# Exploring a nanobody interface with a thylakoid-associated protein

Target, a bacterial thylakoid-associated protein: MAKTNTTELLEALAAEIGENVYIDIAKWHLYLSNAKLHTLVAERLYPLITSNSVNEDQVLKVLESISVKIGGGRSEIPLIDLLPLQCQVNLVDILEKYQSEF

Starting nanobody binder, numbered sequentially along its chain: QVQLQESGGGLVQAGGSLRLSCAASGSTLSDYTVGWYRQAPGKEREFVAGITRRGTTFYADSVKGRFTISRDNDTVYLQMNSLKPEDTAVYYCAAYDHRRGRSGDQYYYWGQGTQVTVSS

The two are predicted to dock like this:
């Protein structure tokens, strides 16, 4: 259990993020699981959980570092610029849950 | 199954303050992420403030520094200071039911709304 805990936690985290967080593109809500971004986002945020440093500022800094390619790959926008505030609340709430259960 | 009720709305002069409350009947709000939204006539509903189950807060840029969301186990509050006429709207609280998270859908319980009117 302890040896495989990290992989299981990451997969669970990615799934929960993917089902509850979306980006807005041209008025479309695209959930992160459908955008295939949920695993990357979970992996980049997981160190905050393990270091007990989940907070709004730290989460936003990580999200600023993740770029989303648009226009067939010609343009990149920081993920945070596409996330509605409602989704930022949901994301931080999910991370806080995982941190408390770690 | 959760029924939410907002209270604390009313008429106030610009620069004044109001405090909104959101409570659930038949349950508590402690297991929910809660947000405040507002809708002015002819406009779409917009996010105002949100609070996680553990108390982390988020604000729309238009209200930062003037509004404060907070919670106890049973009630979520929105303290609104330095009110402006553009804050006039019906304010709604909404609770997320994370147990129903699904691809394509998020599930909210919504209150019926409370009118806030800010006169100049």
């Amino acid at each position: 259990m302890a040896k495989t805990n990290t992989t299981e936690l990451l997969e669970a985290l990615a799934a929960e993020i993917g089902e509850n967080v979306y980006i807005d593109i041209a008025k479309w809500h695209l959930y992160l699981s459908n955008a295939k971004l949920h695993t990357l986002v979970a992996e980049r945020l997981y160190p905050l959980i393990t270091s007990n440093s989940v907070n709004e500022d730290q989460v936003l800094k990580v999200l600023e570092s993740i770029s989303v390619k648009i226009g067939g790959g010609r343009s990149e926008i920081p993920l945070i610029d596409l996330l509605p505030l409602q989704c930022q609340v949901n994301l931080v709430d999910i991370l806080e849950k995982y941190q408390s259960e770690f | 199954q959760v029924q939410l009720q907002e209270s604390g709305g009313g008429l106030v002069q610009a620069g004044g303050s109001l405090r909104l409350s959101c409570a659930a009947s038949g349950s508590t709000l402690s297991d929910y992420t809660v947000g405040w939204y507002r809708q002015a006539p002819g406009k779409e509903r917009e996010f105002v403030a949100g609070i996680t189950r553990r108390g982390t807060t988020f604000y729309a840029d238009s209200v930062k520094g003037r509004f404060t969301i907070s919670r106890d186990n049973d009630t979520v509050y929105l303290q609104m200071n330095s009110l402006k006429p553009e804050d006039t709207a019906v304010y709604y609280c909404a609770a997320y039911d994370h147990r129903r998270g699904r691809s394509g859908d998020q599930y909210y319980y919504w209150g019926q709304g409370t009118q806030v009117t800010v006169s100049s």

All structures and binding changes here are computed predictions rather than measurements.

## Contacts from CDR2 and CDR3

How do the binder swaps Thr56→Ser and Tyr96→Leu together affect binding?

Result: Predicted binding suffers. In CDR2, serine keeps the hydrogen bond to target Glu96 but, lacking threonine's methyl group, loses contact with target Val92. In CDR3, leucine still meets target Asn90, while binder Gln106 no longer rests against target Tyr31. Either loss could matter, and the starting sequence remains the working design.

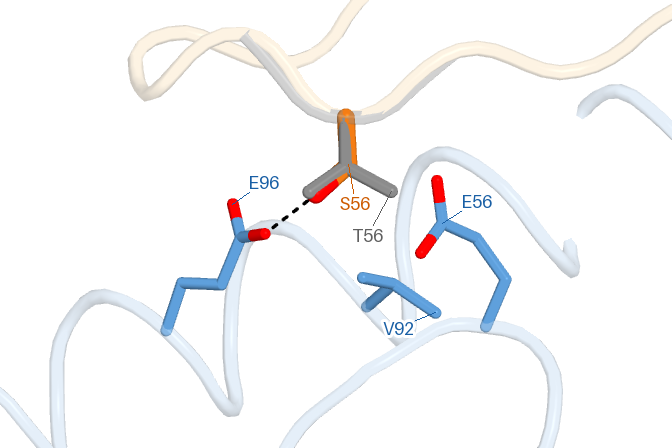
Thr56→Ser beside target Val92 and Glu96, with the old side chain gray, the new one orange and target residues blue. Only one of the repeated predictions is pictured each time, with dashes for its possible hydrogen bonds; the discussion ignores those that don't recur across predictions.

Does pairing Phe58→Gln with Gln106→Val improve binding, or is it a liability?

Result: It is a serious predicted liability, and the candidate cannot be placed reliably on the target. Binder Phe58 ordinarily lies against target Glu56, Gln88, Val89 and Val92, while binder Gln106 hydrogen-bonds to the backbone of target Asn20. Making the first site polar or the second nonpolar could be responsible.

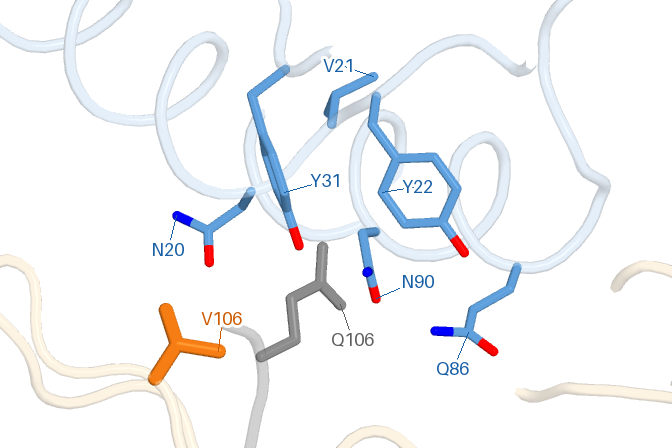
Gln106→Val, overlaid on the earlier pose, near target Asn20 and Tyr31.

Does Phe58→Leu reduce the binder's affinity?

Result: No, predicted affinity seems steady. Leucine loses target Val92 but retains target Glu56, Gln88 and Val89, suggesting that a hydrophobic side chain can serve here without an aromatic ring. With nothing gained, the working design keeps phenylalanine.

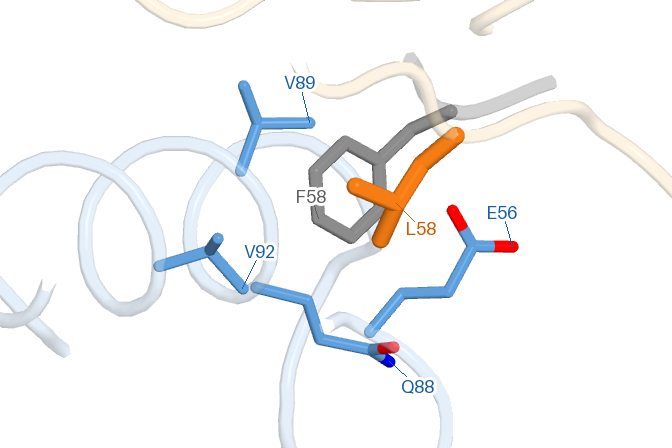
Phe58→Leu among target Glu56, Gln88, Val89 and Val92.

## The middle of CDR3

Is Ser103→Gly an upgrade?

Result: No, it is modelled as more of a sidegrade. Serine has no consistent partner on the target, and glycine only grazes target Glu19 and Tyr31. Removing this small side chain apparently costs little, and the swap is not kept.

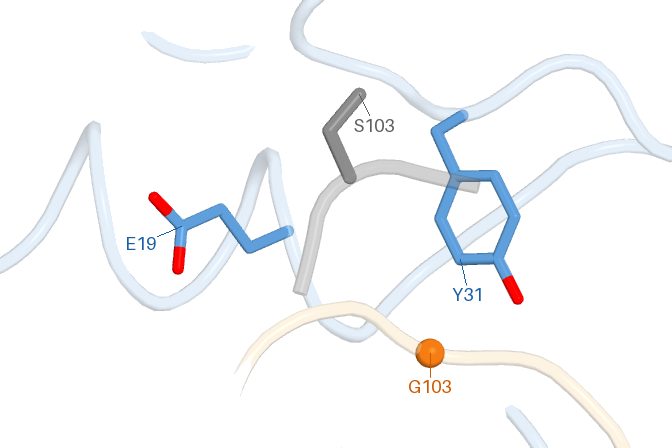
Ser103→Gly near target Glu19 and Tyr31, with the old binder overlaid on the new pose.

What effect does Gly104→Tyr have on binding?

Result: Predicted binding is essentially unaltered. Glycine brushes target Tyr31, whereas the new tyrosine finds no lasting contact, and binder Gln106 loses its contact with that same target ring. Extra bulk seems to offer little without a surface to settle against, so glycine stays.

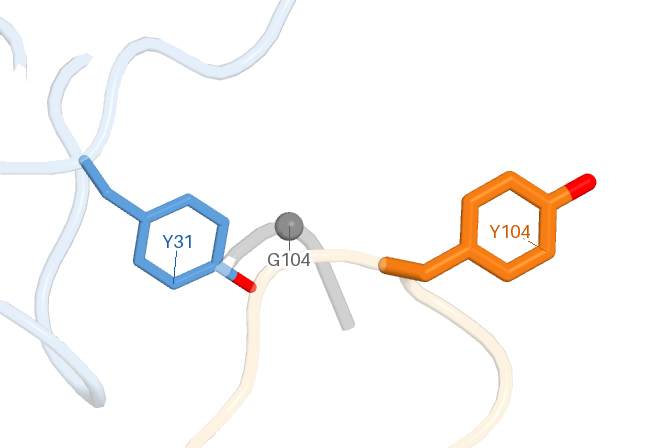
Gly104→Tyr shown with target Tyr31.

## The loops around the target's helical face

Do Gly50→Ile and Thr56→Val together help binding or hinder it?

Result: They are predicted to hinder it severely, leaving no dependable binding arrangement. Binder Gly50 in CDR2 just reaches target Val89, so isoleucine might crowd that spot. Valine resembles threonine in shape but lacks the hydroxyl that bonds to target Glu96. The pair cannot separate these explanations.

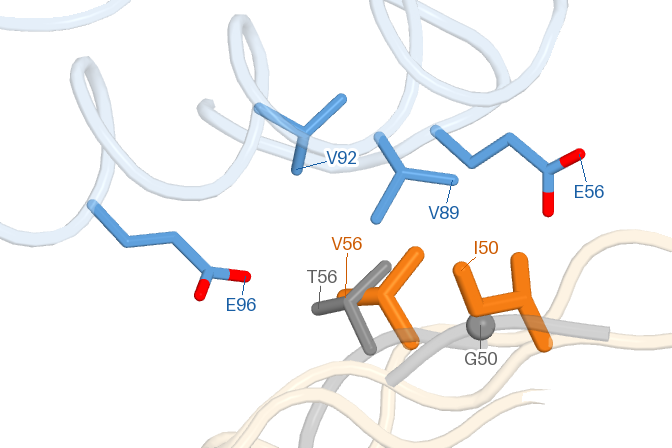
Gly50→Ile and Thr56→Val with target Val89, Val92 and Glu96.

Does combining Arg54→Tyr with His98→Ile reduce affinity?

Result: No, predicted affinity seems to increase. In CDR2, tyrosine gives up arginine's hydrogen bond to target Ser100, keeps contact with target Glu96 and adds target Lys97. In CDR3, isoleucine trades histidine's hydrogen bond to target Asp93 for packing against target Asn20, Asn90 and Ile94.

Covering the target's nonpolar Ile94 may help, as may removing a positive charge near its Lys97, but neither swap can be credited alone. Both enter the working design.

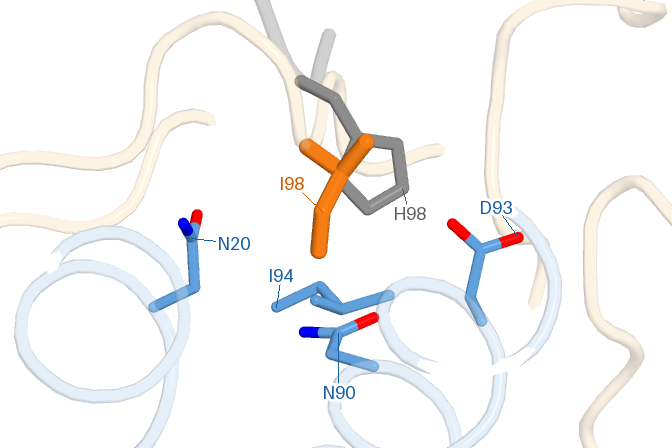
His98→Ile among target Asn20, Asn90, Asp93 and Ile94.

Is Thr52→Leu with Gly101→Lys an upgrade?

Result: No, it is a steep predicted downgrade, with no trustworthy model of the complex. Binder Thr52 in CDR2 nestles against target Val89, Val92 and Asp93 and hydrogen-bonds to target Glu96. Leucine is larger and has no hydroxyl. In the working design, the backbone of Gly101 in CDR3 bonds to target Asn20, a geometry that lysine might disturb.

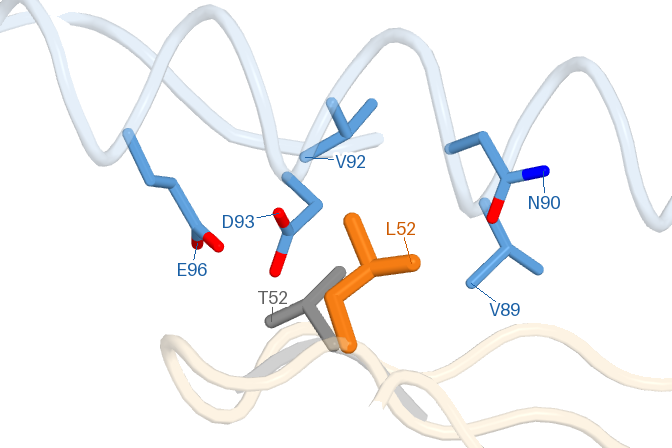
Thr52→Leu, overlaid on the earlier pose, near target Val92, Asp93 and Glu96.

What happens to binding with Arg53→Tyr and Tyr54→Asn?

Result: Predicted binding suffers badly, and the binder's placement becomes uncertain. Its Arg53 holds target Asp93 through a salt bridge and a backbone hydrogen bond, despite the like charge of target Lys97 nearby. Tyrosine cannot supply that salt bridge, and asparagine at binder position 54 offers less surface to target Glu96 and Lys97. Either change could contribute.

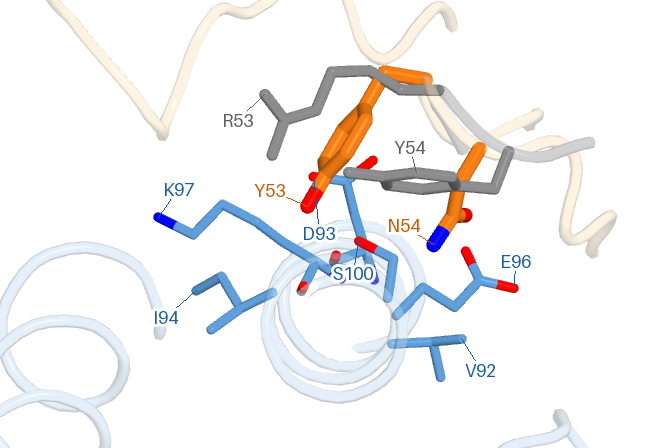
Arg53→Tyr and Tyr54→Asn, overlaid on the earlier pose, with target Asp93, Glu96 and Lys97.

Does Thr33→Arg with Thr56→Asn improve binding, or is it a liability?

Result: It is a major predicted liability, and no reliable pose emerges. Binder Thr33 in CDR1 now sits against target Val89 and Asp93 and hydrogen-bonds to target Asn90, a space that may be too tight for arginine. Asparagine at binder position 56 remains polar but may fit target Val92 and Glu96 less well than threonine.

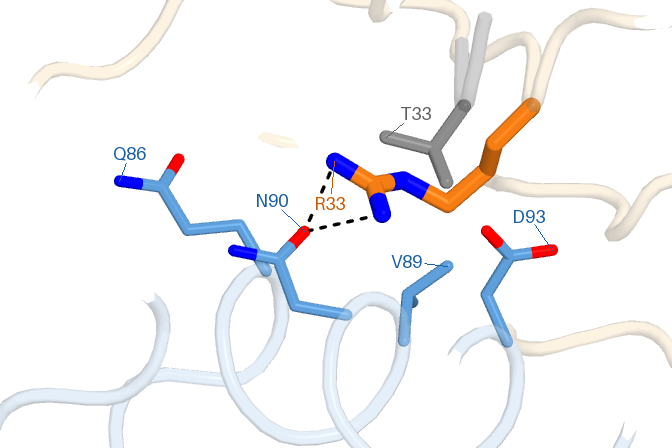
Thr33→Arg beside target Val89, Asn90 and Asp93.

Do Thr56→Lys and Phe58→Met together reduce affinity?

Result: Yes, predicted affinity seems to fall sharply, and the contacts are too uncertain to read. Lysine might seem a natural partner for target Glu96, but it is much longer than the threonine already bonded there. Methionine replaces a rigid ring against target Val89 and Val92 with a flexible chain. Their separate costs are unknown.

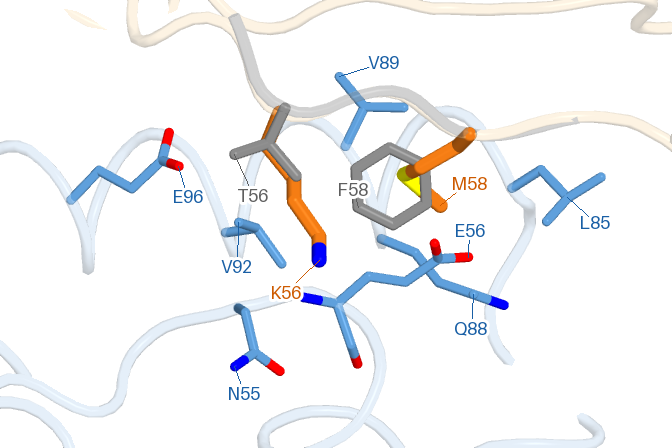
Thr56→Lys and Phe58→Met, overlaid on the earlier pose, with target Val89, Val92 and Glu96.

Is Gly101→Leu with Tyr108→Met an upgrade?

Result: No, it is a predicted downgrade. Leucine only skims target Glu19 and Asn20, losing glycine's backbone hydrogen bond to the latter. Methionine, at the end of CDR3, loses tyrosine's packing against target Gln86 and finds no stable substitute. Both swaps remove a contact, so they may share the cost.

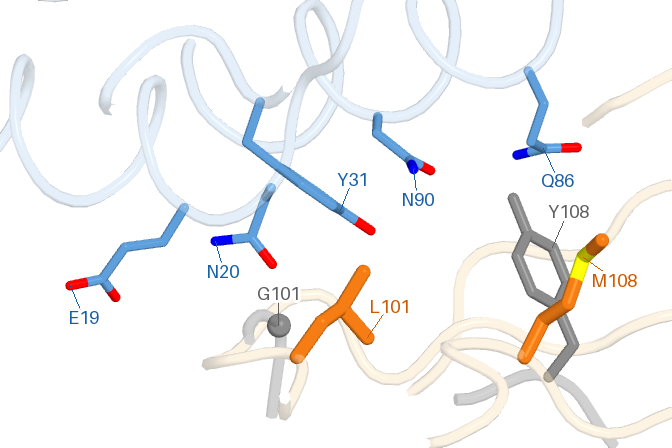
Gly101→Leu and Tyr108→Met with target Glu19, Asn20 and Gln86.

## The end of CDR2 and its partners

How does binding respond to Thr56→Gln with Phe58→Val?

Result: Predicted binding suffers greatly, and the candidate has no convincing placement. Glutamine carries its polar group farther out than threonine, perhaps too far for target Glu96. Valine is hydrophobic, like the leucine tolerated earlier at binder position 58, but may be too short to cover the same surface.

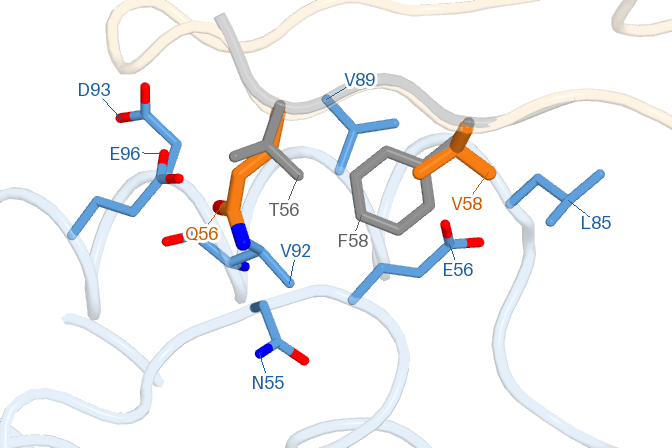
Thr56→Gln and Phe58→Val, overlaid on the earlier pose, near target Glu56, Val89 and Glu96.

Does Phe58→Lys with Ile98→Thr strengthen binding or weaken it?

Result: It is expected to weaken binding greatly, and the modelled complex is unreliable. Lysine would put a charge beside target Val89 and Val92, although target Glu56 is also close. Threonine would offer less nonpolar surface to target Ile94. Lost hydrophobic packing at either site is a plausible cause.

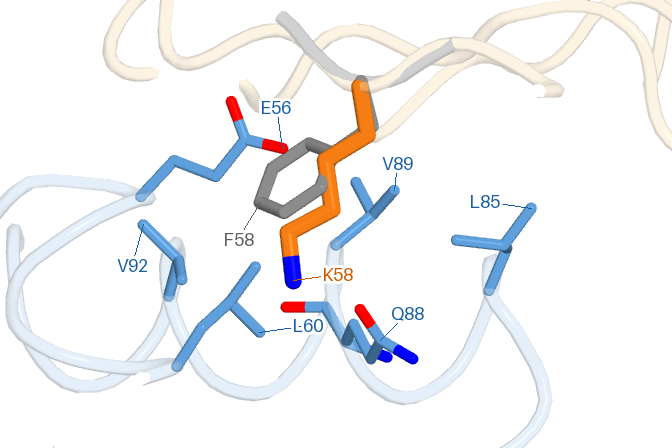
Phe58→Lys, overlaid on the earlier pose, among target Glu56, Val89 and Val92.

Does Thr57→Ala lower affinity for the target?

Result: No, computed affinity seems steady. Both residues make only glancing contact with target Glu56, so this binder side chain probably contributes little, despite lying between two that engage the target. The working design retains threonine.

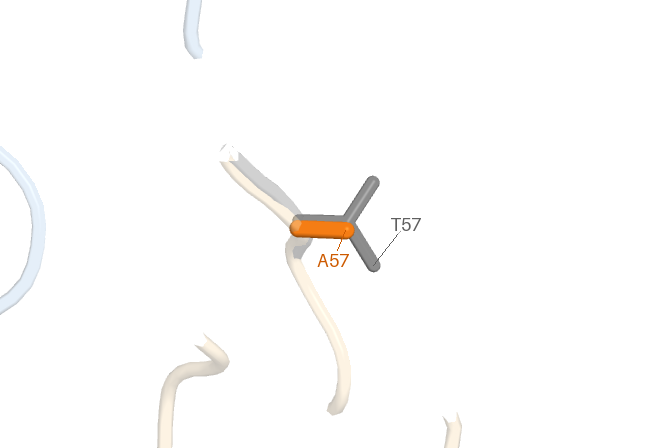
Thr57→Ala, with no target residue close enough to be drawn.

Is Thr56→Tyr an upgrade?

Result: No, it is a large predicted downgrade, with no credible pose. Here a swap at binder position 56 is isolated. Threonine touches target Val92 while bonding to target Glu96, and tyrosine's hydroxyl, at the far end of a bulky ring, probably cannot do the same job. This makes the position a plausible contributor to the earlier paired losses, without clearing the other swaps.

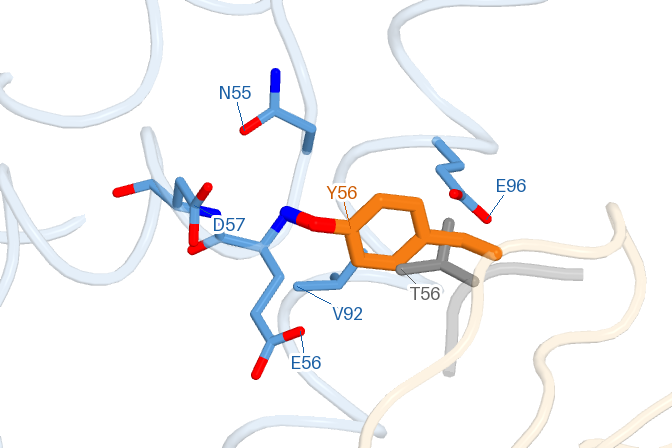
Thr56→Tyr near target Glu56, Val92 and Glu96.

## Polar contacts of CDR3 and CDR2

What does Gln106→Glu do to binding?

Result: Predicted binding is about the same. Glutamine's packing against target Tyr31 gives way to faint contacts with target Tyr22 and His29. Meanwhile, binder Arg102 gains contact with target Glu19 and a hydrogen bond to target Ser33. The gains and losses may cancel, and the swap is not kept.

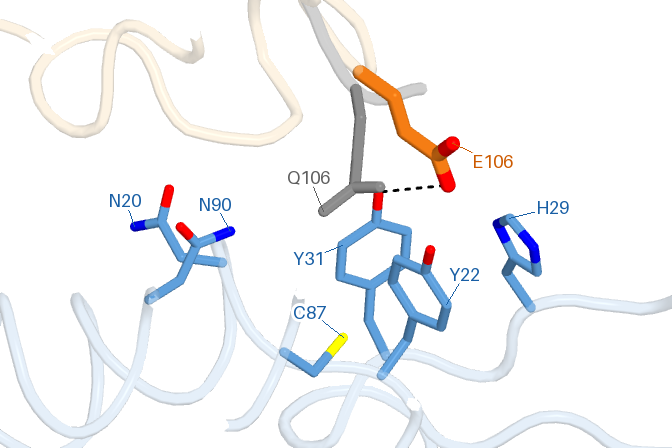
Gln106→Glu with target Tyr22, His29 and Tyr31.

Does Ser103→Tyr improve binding, or is it a liability?

Result: It improves predicted binding. Where serine has no consistent contact, tyrosine lies against target Glu19 and Tyr31, hydrogen-bonds to target Ser33 and forms a backbone-to-backbone hydrogen bond with target Glu19. Elsewhere, binder Arg102 meets target Glu19, binder Gly104 gains a backbone hydrogen bond to target Tyr31, and binder Thr52 adds packing against target Glu96.

Since glycine at position 103 changes little, the benefit likely comes from tyrosine's reach, with its ring and hydroxyl helping to seat the loop. The swap joins the working design.

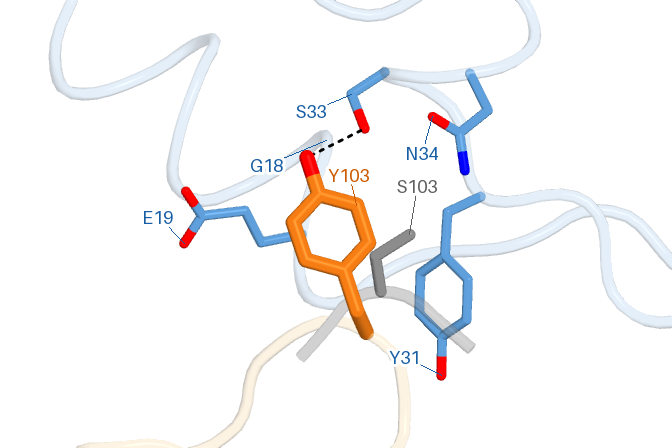
Ser103→Tyr beside target Glu19, Tyr31 and Ser33.

Does Arg53→Gly with Tyr96→Leu reduce affinity?

Result: Yes, predicted affinity seems to drop steeply, and the binder cannot be positioned with confidence. Glycine removes the salt bridge to target Asp93. Binder Tyr96 now rests against target Asn20 and Asn90 and hydrogen-bonds to the former, which leucine's side chain cannot do. Tyr96→Leu appears in two unfavorable pairs but never alone, so its own cost is unresolved. Neither swap is kept.

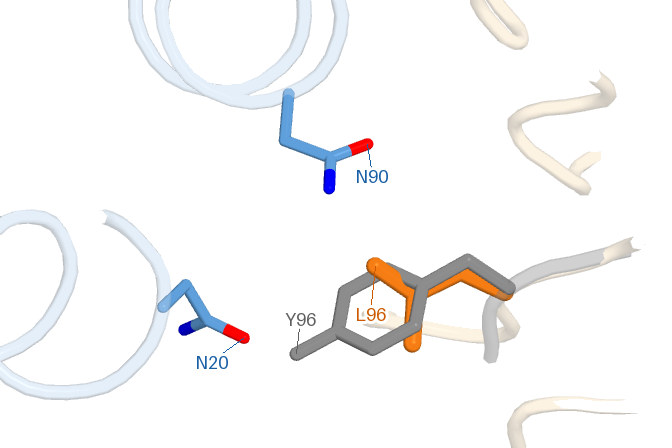
Tyr96→Leu, overlaid on the earlier pose, with target Asn20 and Asn90.

## The whole interface

The best design overall carries Arg54→Tyr, His98→Ile and Ser103→Tyr. It is predicted to bind far better than the starting nanobody, and its interface is modelled with confidence.

Final sequence: QVQLQESGGGLVQAGGSLRLSCAASGSTLSDYTVGWYRQAPGKEREFVAGITRYGTTFYADSVKGRFTISRDNDTVYLQMNSLKPEDTAVYYCAAYDIRRGRYGDQYYYWGQGTQVTVSS

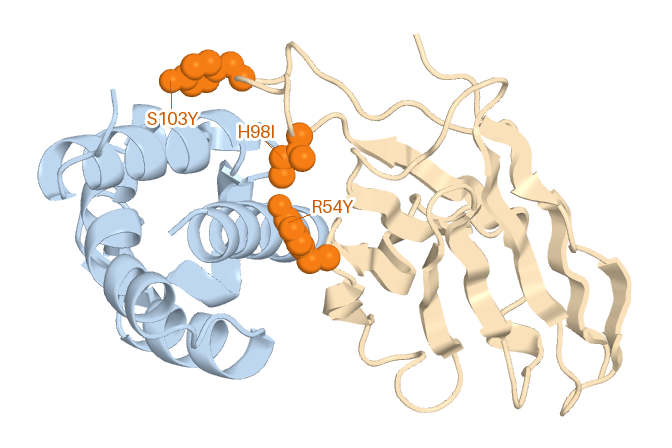
The final complex, with the target pale blue, the binder pale orange and side chains that differ from the start as orange spheres.

Along the target's helical face, the predictions favor small hydroxyl-bearing side chains that both pack and hydrogen-bond: binder Thr33 at target Asn90, and binder Thr52 and Thr56 at target Glu96. Binder Arg53 supplies a positive partner for target Asp93. Hydrophobic cover around target Val89 comes from binder Phe47 and Phe58, with leucine tolerated at 58. The binder's framework also contributes Tyr37, bonded to target Gln86, and Glu44, paired with target Lys27.

The predicted gains accompany broader packing: binder Tyr54 and Ile98, favored as a pair, reach target Lys97 and Ile94 respectively, while binder Tyr103 engages target Glu19, Tyr31 and Ser33. Binder Tyr96 and Tyr108 likewise combine rings with hydrogen bonds, and binder Gly101 offers its backbone to target Asn20.

The clearest thing to avoid is a bulky ring at binder position 56. With less certainty, because the evidence comes from paired swaps, the predictions also discourage enlarging binder positions 33, 50, 52 or 101, making 58 or 98 polar, removing the charge at 53, or giving up the tyrosines at 96 and 108.